Scientist: The target is the chloroplastic 30S ribosomal protein 3 from Chrysochromulina, or possibly one domain of it.

Target sequence: MKLELKILWSNNFLGLAIDQTSTKCRLPITSYYFWPKTEAWEQLKIELAFKPWIKDREKAHILNSAAEVMNFWRANRNSEPFKEVINHFPDVNIVKINT

Starting antibody Fv, numbered sequentially along each chain: VH: QVQLVQSGAEVKKPGASVKVSCKASGYTDTDLSPSWVRQAPGQGLEWMGVILIDDFVRYAQKLQGRVTMTTDTSTSTAYMELRSLRSDDTAVYYCARQIFSPLDVWGQGTTVTVSS VL: DIQMTQSPSSLSASVGDRVTITCRASEDISKRLSWYQQKPGKAPKLLIYAVNRLQTGVPSRFSGSGSGTDFTLTISSLQPEDFATYYCQQGYPEYTFGQGTKLEIK

A model of the two together, with the target as the first chain:
């Protein structure tokens, strides 16, 4: 049982969501939250707090990962090719959206 | 190019507190995302904590309750305060930028000596 | 906390040698592994992130590999300026460092 961070990457915003995955299934466990328009990190934290079967270490890891992507986006959204974005986070599901 | 410049060396007595500053300078279009690492004489690197996003701070469990990390975005300065100092807190204290999990830009280090 | 164990603790090698340093995590850290170089009296310098990605300005003789719990740093042809201590760091929640590997040039 593992958590997967999902990212919608745009020059103007990020969409963030978390799935719980296994070899047999994928369960969306949060909605998408869009940053910086909303407090997405806090919203993800609140949703994870309602999931007591998820280990605290996994919650900490996925929330740290979300913060790292958010920091990376803020620093590099206008200057890095998308291929390099994926290379920095090979274990995060990042999809570019052009809007 | 971003540079991190830290405050000068400090000598403290056991039981005192120390507050180290870390100022970002040069071109920057990013928020400061400070992580703090210390190194006792002749020892390895010890991660102390990080401010990952806005108000989210994570501290090393060993230091929880004795350390406070803050930023002042108006001056591009990060602060690390360590309280209730002990002799084994003698170390070089580094600030570093953590945009993603690695620490890509490091300050020059601040020597803190705790002696009775 | 996730413990990071480096081996060897110290190593002597000659210029031109191929050097391999290993790092083992007590738990699966996926690809959240970085390598640093530190010379005496200096701050550490990032060499490699995400297991195998070279930081800008790092010579191509440095490479990284591994996944999960077992990782390696390789210097394909050792140079005099590579004399230093090397650290791994996990990026899976606690950001802990390995204890370091001191590389001495004969």

Every structure and binding effect we discuss is a computer prediction, not a measurement.

The first design is VH S101L/VL D28G. VH S101 only grazes target E68, while VL D28 forms a salt bridge with target K2. In which direction does the pair push binding?

Colleague: Downward, by prediction. Neither new residue keeps a steady contact, and VL R32 packs less against target D91, although VH S33 gains a hydrogen bond to target N71. Either mutation could be responsible. The starting design remains our reference.

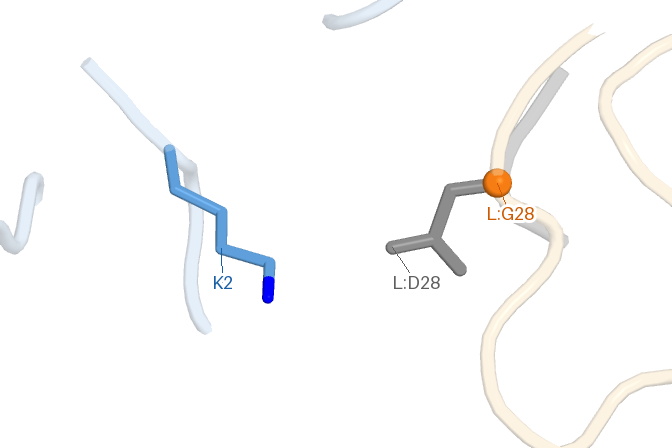
VL D28G near target K2, with the old side chain in gray, the new one in orange and target residues in blue. Here and below, any dashes link polar atoms that lie close in one sampled model; some don't hold up in repeat predictions, and the text doesn't count them.

Scientist: In VH L52Y/VL Y92S, the leucine rests against target N64 and makes a backbone hydrogen bond to N71. The tyrosine lies against target R57 and H61 and hydrogen-bonds to E58. How would you describe the impact?

Colleague: Strongly negative, most likely. No reliable bound arrangement emerges, so there are no new contacts to interpret. Crowding at VH 52 and lost aromatic surface at VL 92 are both plausible causes.

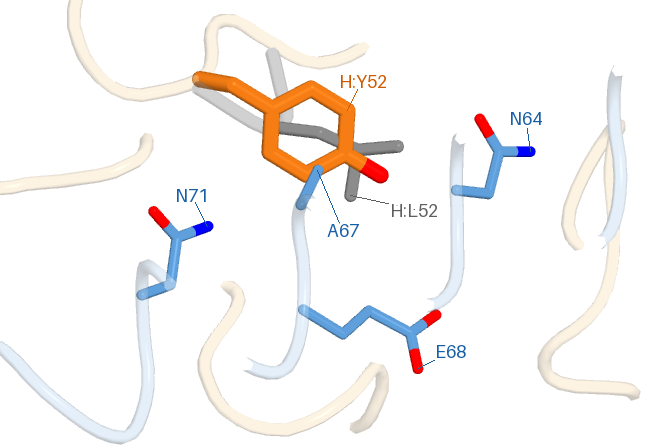
VH L52Y with target N64, A67, E68 and N71.

Scientist: VL Y95, in CDR-L3, hydrogen-bonds to target N64 and E68 and leans against N64. Should VL Y95R bind worse than the reference?

Colleague: Yes, it is predicted to be far worse. Arginine forms a salt bridge with target E68 but leaves N64, and the hydrogen bonds from VH L52 to target N71 and VH R58 to target N64 disappear. A flexible charged side chain apparently cannot replace a ring that holds its hydroxyl in position.

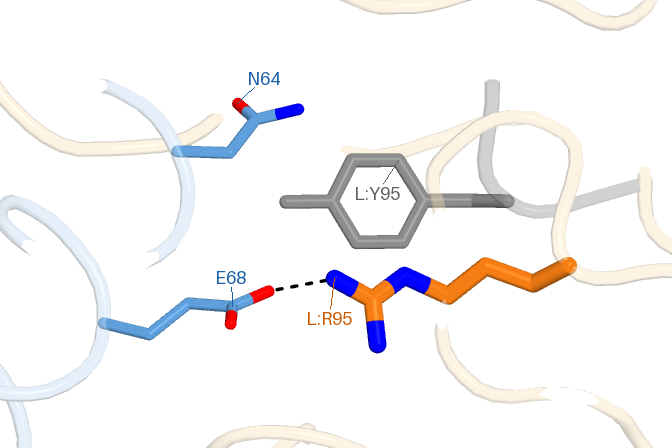
VL Y95R with target N64 and E68.

Scientist: VL D28W/R53Q replaces the aspartate paired with target K2 and a CDR-L2 arginine resting against target N87. Which way does binding move?

Colleague: Sharply downward, in the prediction. Glutamine still reaches target N87, but tryptophan finds no steady partner. VH L52 loses target N64 and N71, and VH I53 loses target W41. That suggests a wider shift of the interface, which I cannot assign to either mutation.

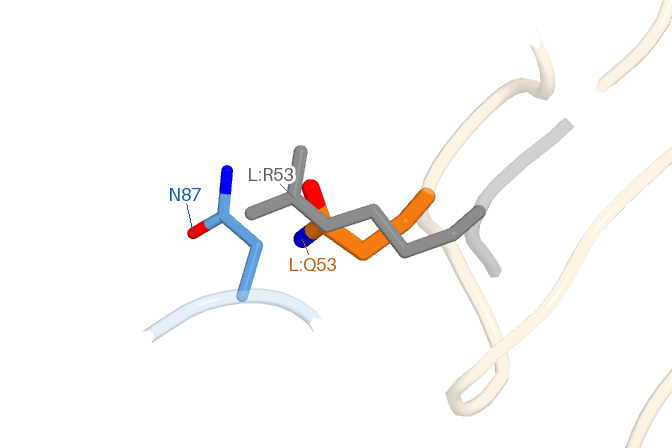
VL R53Q with target N87.

Scientist: Consider VH S33A/VL R32N. The serine just brushes target N71. The arginine forms salt bridges with target E68 and D91, hydrogen-bonds to S65 and lies against H61 and D91. What is the impact?

Colleague: Very negative, most likely. The complex cannot be modelled with confidence. I suspect the arginine, given its network, but this pair cannot separate the mutations.

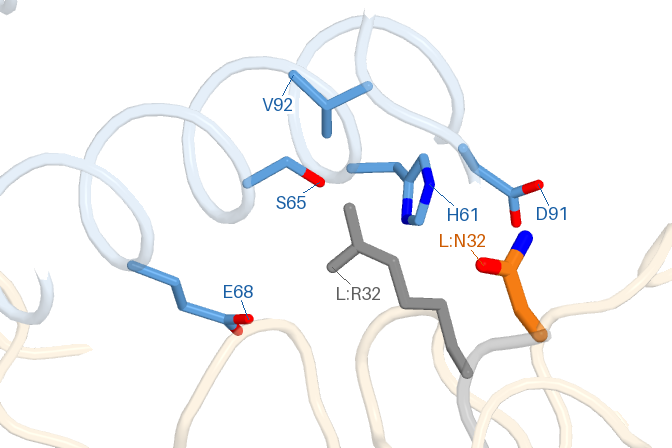
VL R32N with target H61, S65, E68, D91 and V92.

Scientist: Then take VL R32N alone, replacing that CDR-L1 arginine while keeping VH S33. Should it bind worse than the reference?

Colleague: Yes, far worse is the prediction, again without a dependable binding mode. This mutation is sufficient by itself. Asparagine is short and neutral, so it presumably cannot span and neutralize the target's acidic E68 and D91.

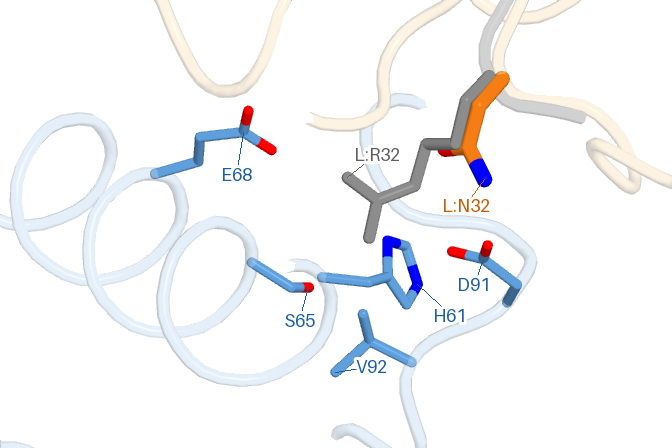
VL R32N laid onto the earlier design's pose, with target H61, S65, E68, D91 and V92.

Scientist: VL P93, in CDR-L3, sits against target R57, A60 and H61. In which direction does VL P93V push binding?

Colleague: Upward, by prediction, so it becomes the reference. Valine keeps target R57 and A60, while neighboring VL Y92 gains a backbone hydrogen bond to target H61. Removing proline's constraint may let the loop settle better. VH S33 also bonds to target N71. The salt bridge from VL D28 to target K2 disappears, suggesting it is dispensable.

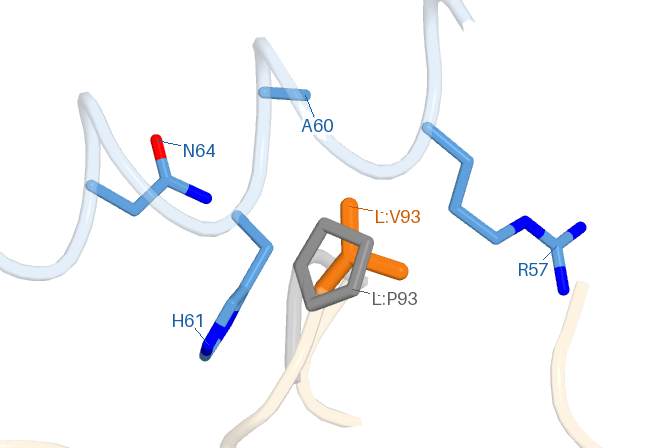
VL P93V with target R57, A60, H61 and N64.

Scientist: Next is VH D54L/VL Y92L. In this reference, the aspartate sits near the like-charged target E39, and the tyrosine contacts target H61 through packing and its backbone bond. How would you describe the effect?

Colleague: Strongly negative, most likely. VH L54 has no steady partner. VL L92 still touches target H61 and makes a backbone bond to N64, but VL R32 loses target H61, VL V93 loses R57 and VH L52 loses N64. Losing the ring may outweigh any relief of repulsion, though the effects are entangled.

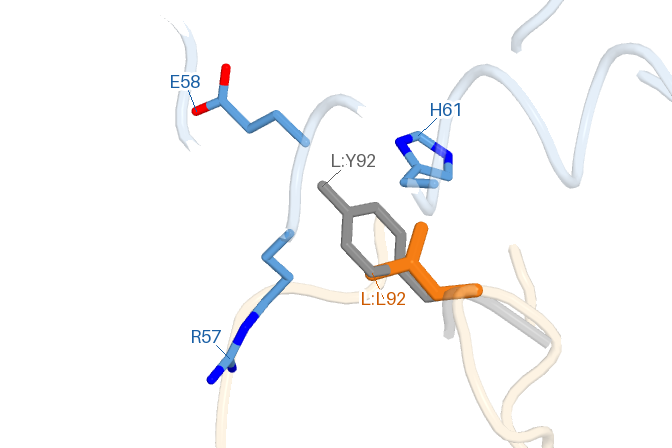
VL Y92L with target R57, E58 and H61.

Scientist: VH D54H/VL R53N replaces the same aspartate near target E39, along with the arginine against target N87. Should it bind worse than the reference?

Colleague: No, it should bind better, and both mutations carry forward. Histidine only skims target E39, asparagine keeps N87, and VL S30 trades a hydrogen bond to target D91 for packing. Removing a negative charge beside glutamate could help, but neither mutation is isolated.

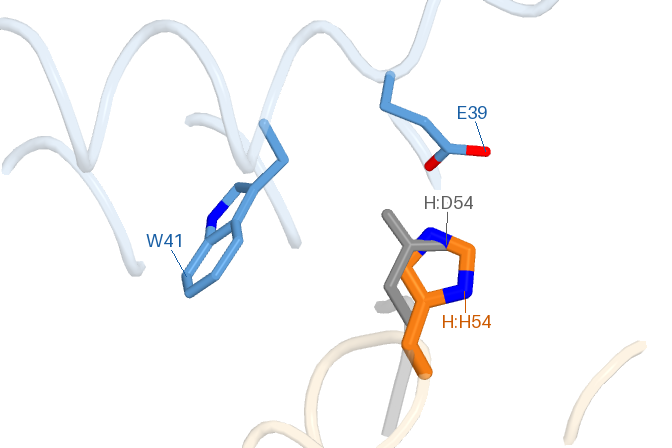
VH D54H with target E39 and W41.

Scientist: VL Y92 now lies against target R57 and H61, retaining its backbone bond to H61. Where does VL Y92N send binding?

Colleague: Steeply downward, as modelled. Asparagine touches and hydrogen-bonds to target H61 but leaves R57. The broad aromatic face probably matters, which also fits the results of the pairs containing serine or leucine here.

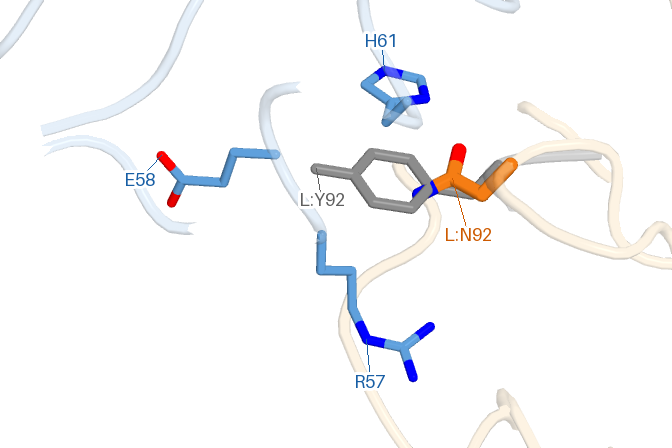
VL Y92N with target R57, E58 and H61.

Scientist: VH I99, in CDR-H3, nestles against target N71 and F72. What impact does VH I99Y have?

Colleague: Negative, most likely. Tyrosine keeps target F72 but loses N71. A compact, branched side chain seems to fit this helix surface better than a long, flat one.

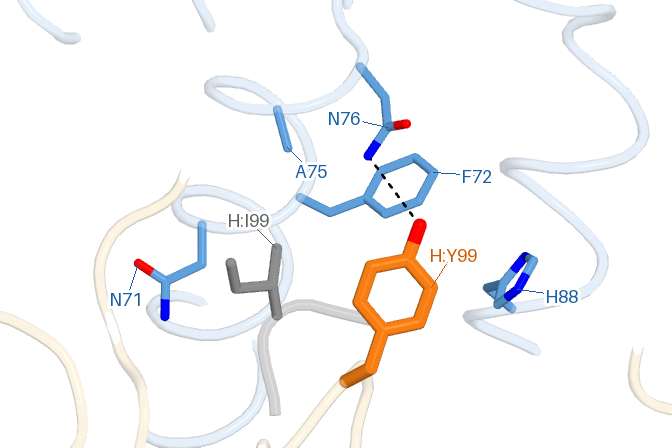
VH I99Y with target N71, F72, A75, N76 and H88.

Scientist: VL S30, in CDR-L1, hydrogen-bonds to target K2 and touches D91. Should VL S30R bind worse than the reference?

Colleague: No, it should be about the same, so serine stays. Arginine keeps target D91 and adds a salt bridge to E58 and a hydrogen bond to the L3 backbone. It also brings positive charge near target K2, and VL N53 loses target N87. Gains and costs may cancel.

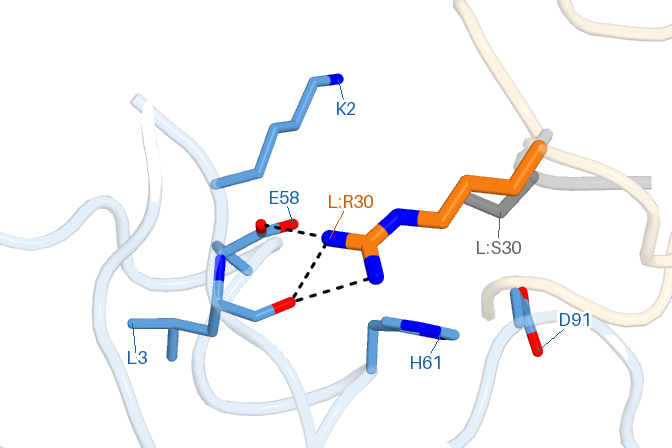
VL S30R with target K2, L3, E58, H61 and D91.

Scientist: VH I99Y/S101P changes the isoleucine against target N71 and F72 together with a serine that has no steady contact. Which way does binding go?

Colleague: Downward, by prediction. Tyrosine now meets target N71 and A75 but loses F72, while proline reaches H88. Despite further contacts from VH T30 and L52, the pair does not overcome the loss seen with VH I99Y alone. In neither design does tyrosine hold both of isoleucine's partners, which may be the problem.

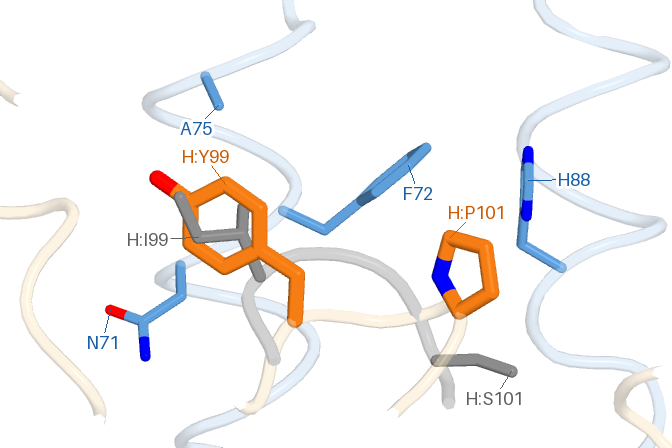
VH I99Y/S101P with target N71, F72, A75 and H88.

Scientist: In VH I53L/VL Y95Q, the isoleucine sits against target W41, A67 and M70, and the tyrosine hydrogen-bonds to target N64 and E68. How would you describe the impact?

Colleague: Negative, most likely. Leucine keeps target M70 but shifts toward W35, N71 and R74, while glutamine holds no steady contact. VH L52 also moves off target N64. Losing the tyrosine's bonds could explain it, in line with VL Y95R, but the leucine may contribute.

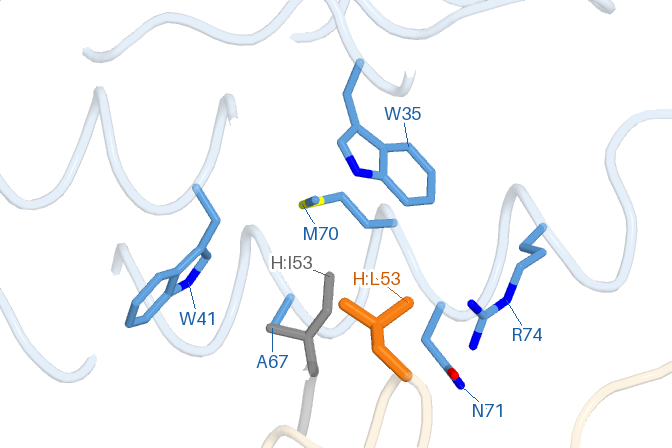
VH I53L with target W35, W41, A67, M70, N71 and R74.

Scientist: VH F56Y/F100G changes a CDR-H2 ring against target W41 and a CDR-H3 ring against target F72, N76 and H88. Should this bind worse than the reference?

Colleague: No, it is expected to bind better, and both mutations join the reference. Tyrosine keeps target W41, reaches L63 and N64, and hydrogen-bonds to N64. Glycine only brushes target E68, F72 and F89, while VL Y49 gains a hydrogen bond to target E84. The added hydroxyl is an appealing explanation, but glycine could also let its loop relax.

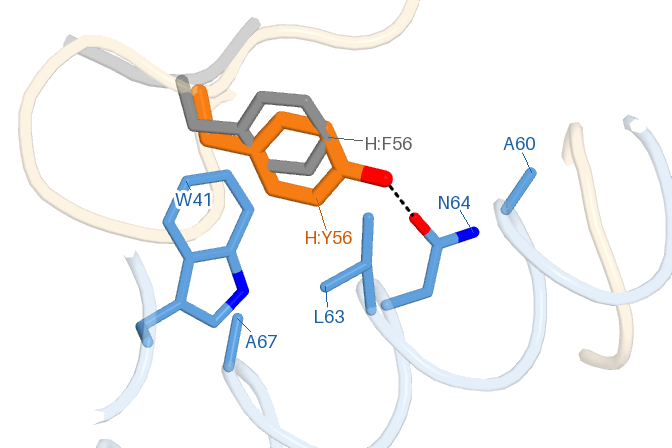
VH F56Y with target W41, A60, L63, N64 and A67.

Scientist: VH L52G/R58V removes the leucine that touches target N64 and backbone-bonds to N71, plus an arginine now just grazing target A60 and N64. In which direction does it push binding?

Colleague: Far downward, in the prediction. Glycine has no steady contact, valine hardly reaches target N64, and VH Y56 loses target L63. The leucine may support the whole CDR-H2 loop, though it is never changed alone.

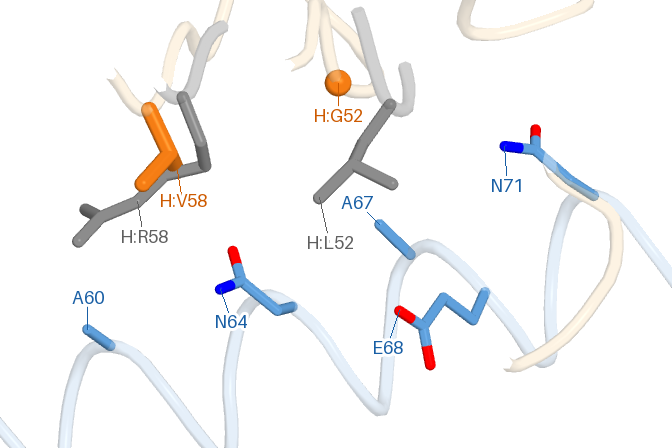
VH L52G/R58V with target A60, N64, A67, E68 and N71.

Scientist: VL S30 now simply rests against target D91. What is the impact of VL S30H?

Colleague: Negligible, most likely, so the reference stands. Histidine makes the same contact. Together with the arginine result, that suggests a tolerant position.

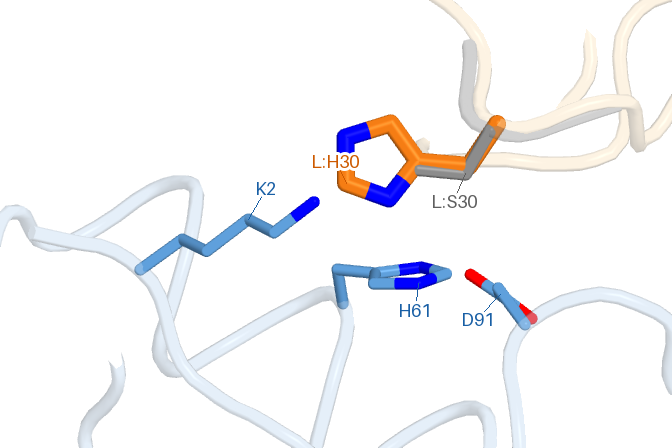
VL S30H with target K2, H61 and D91.

Scientist: VH G100 lies lightly against target E68, F72 and F89. Should VH G100Y bind worse than the reference?

Colleague: No, it should be about the same, and glycine stays. Tyrosine settles against target H88 and F89 without a predicted benefit. A ring here seems optional, which hints that VH F56Y drives the earlier gain without proving it.

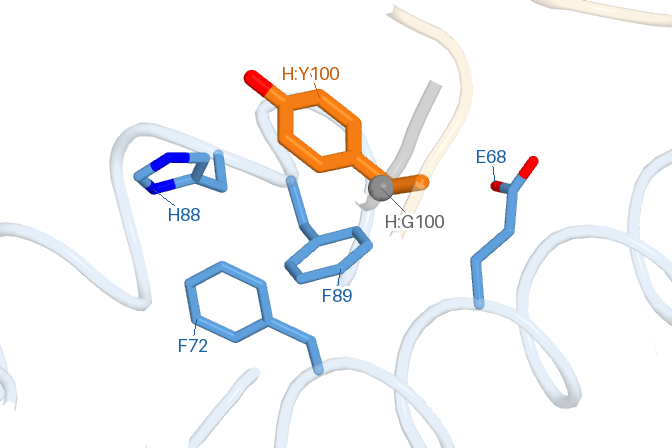
VH G100Y with target E68, F72, H88 and F89.

Scientist: Which design is best overall?

Colleague: The one carrying VH D54H/F56Y/F100G and VL R53N/P93V. It is predicted to bind far better than the start, with a confidently modelled interface.

Its sequence is: VH: QVQLVQSGAEVKKPGASVKVSCKASGYTDTDLSPSWVRQAPGQGLEWMGVILIHDYVRYAQKLQGRVTMTTDTSTSTAYMELRSLRSDDTAVYYCARQIGSPLDVWGQGTTVTVSS VL: DIQMTQSPSSLSASVGDRVTITCRASEDISKRLSWYQQKPGKAPKLLIYAVNNLQTGVPSRFSGSGSGTDFTLTISSLQPEDFATYYCQQGYVEYTFGQGTKLEIK

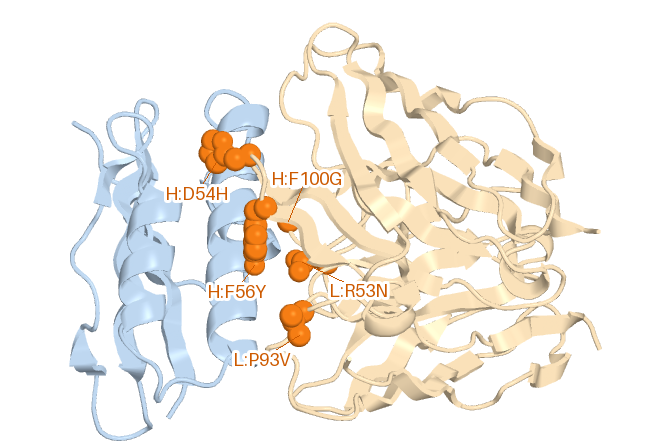
The whole final complex, with the target in pale blue, the binder in pale orange and side chains that differ from the start as orange spheres.

Scientist: What does this target want from a binder?

Colleague: The predictions favor a binder that covers the target's helical surface from R57 to A75 and reaches the loop around D91. The clearest requirements are in VL: a long, positive R32 bridging target E68 and D91, an aromatic Y92 against target R57 and H61, and Y95 hydrogen-bonding to target N64 and E68. Valine is preferred to proline at VL 93.

In VH, they favor branched I99 against target F72. With less certainty, because the mutations come in pairs, they favor aliphatic L52 and I53 against target N64 and W41 respectively, Y56 combining packing with a hydrogen bond to target N64, and no negative charge at VH 54 beside target E39. VL 30 and VH 100 appear tolerant.

Avoid shortening VL R32, replacing the tyrosines at VL 92 and 95, or putting tyrosine at VH 99, and be wary of large size changes at VH 52. In these predictions, a new salt bridge or extra packing is no guarantee of improvement, especially when it displaces those central contacts.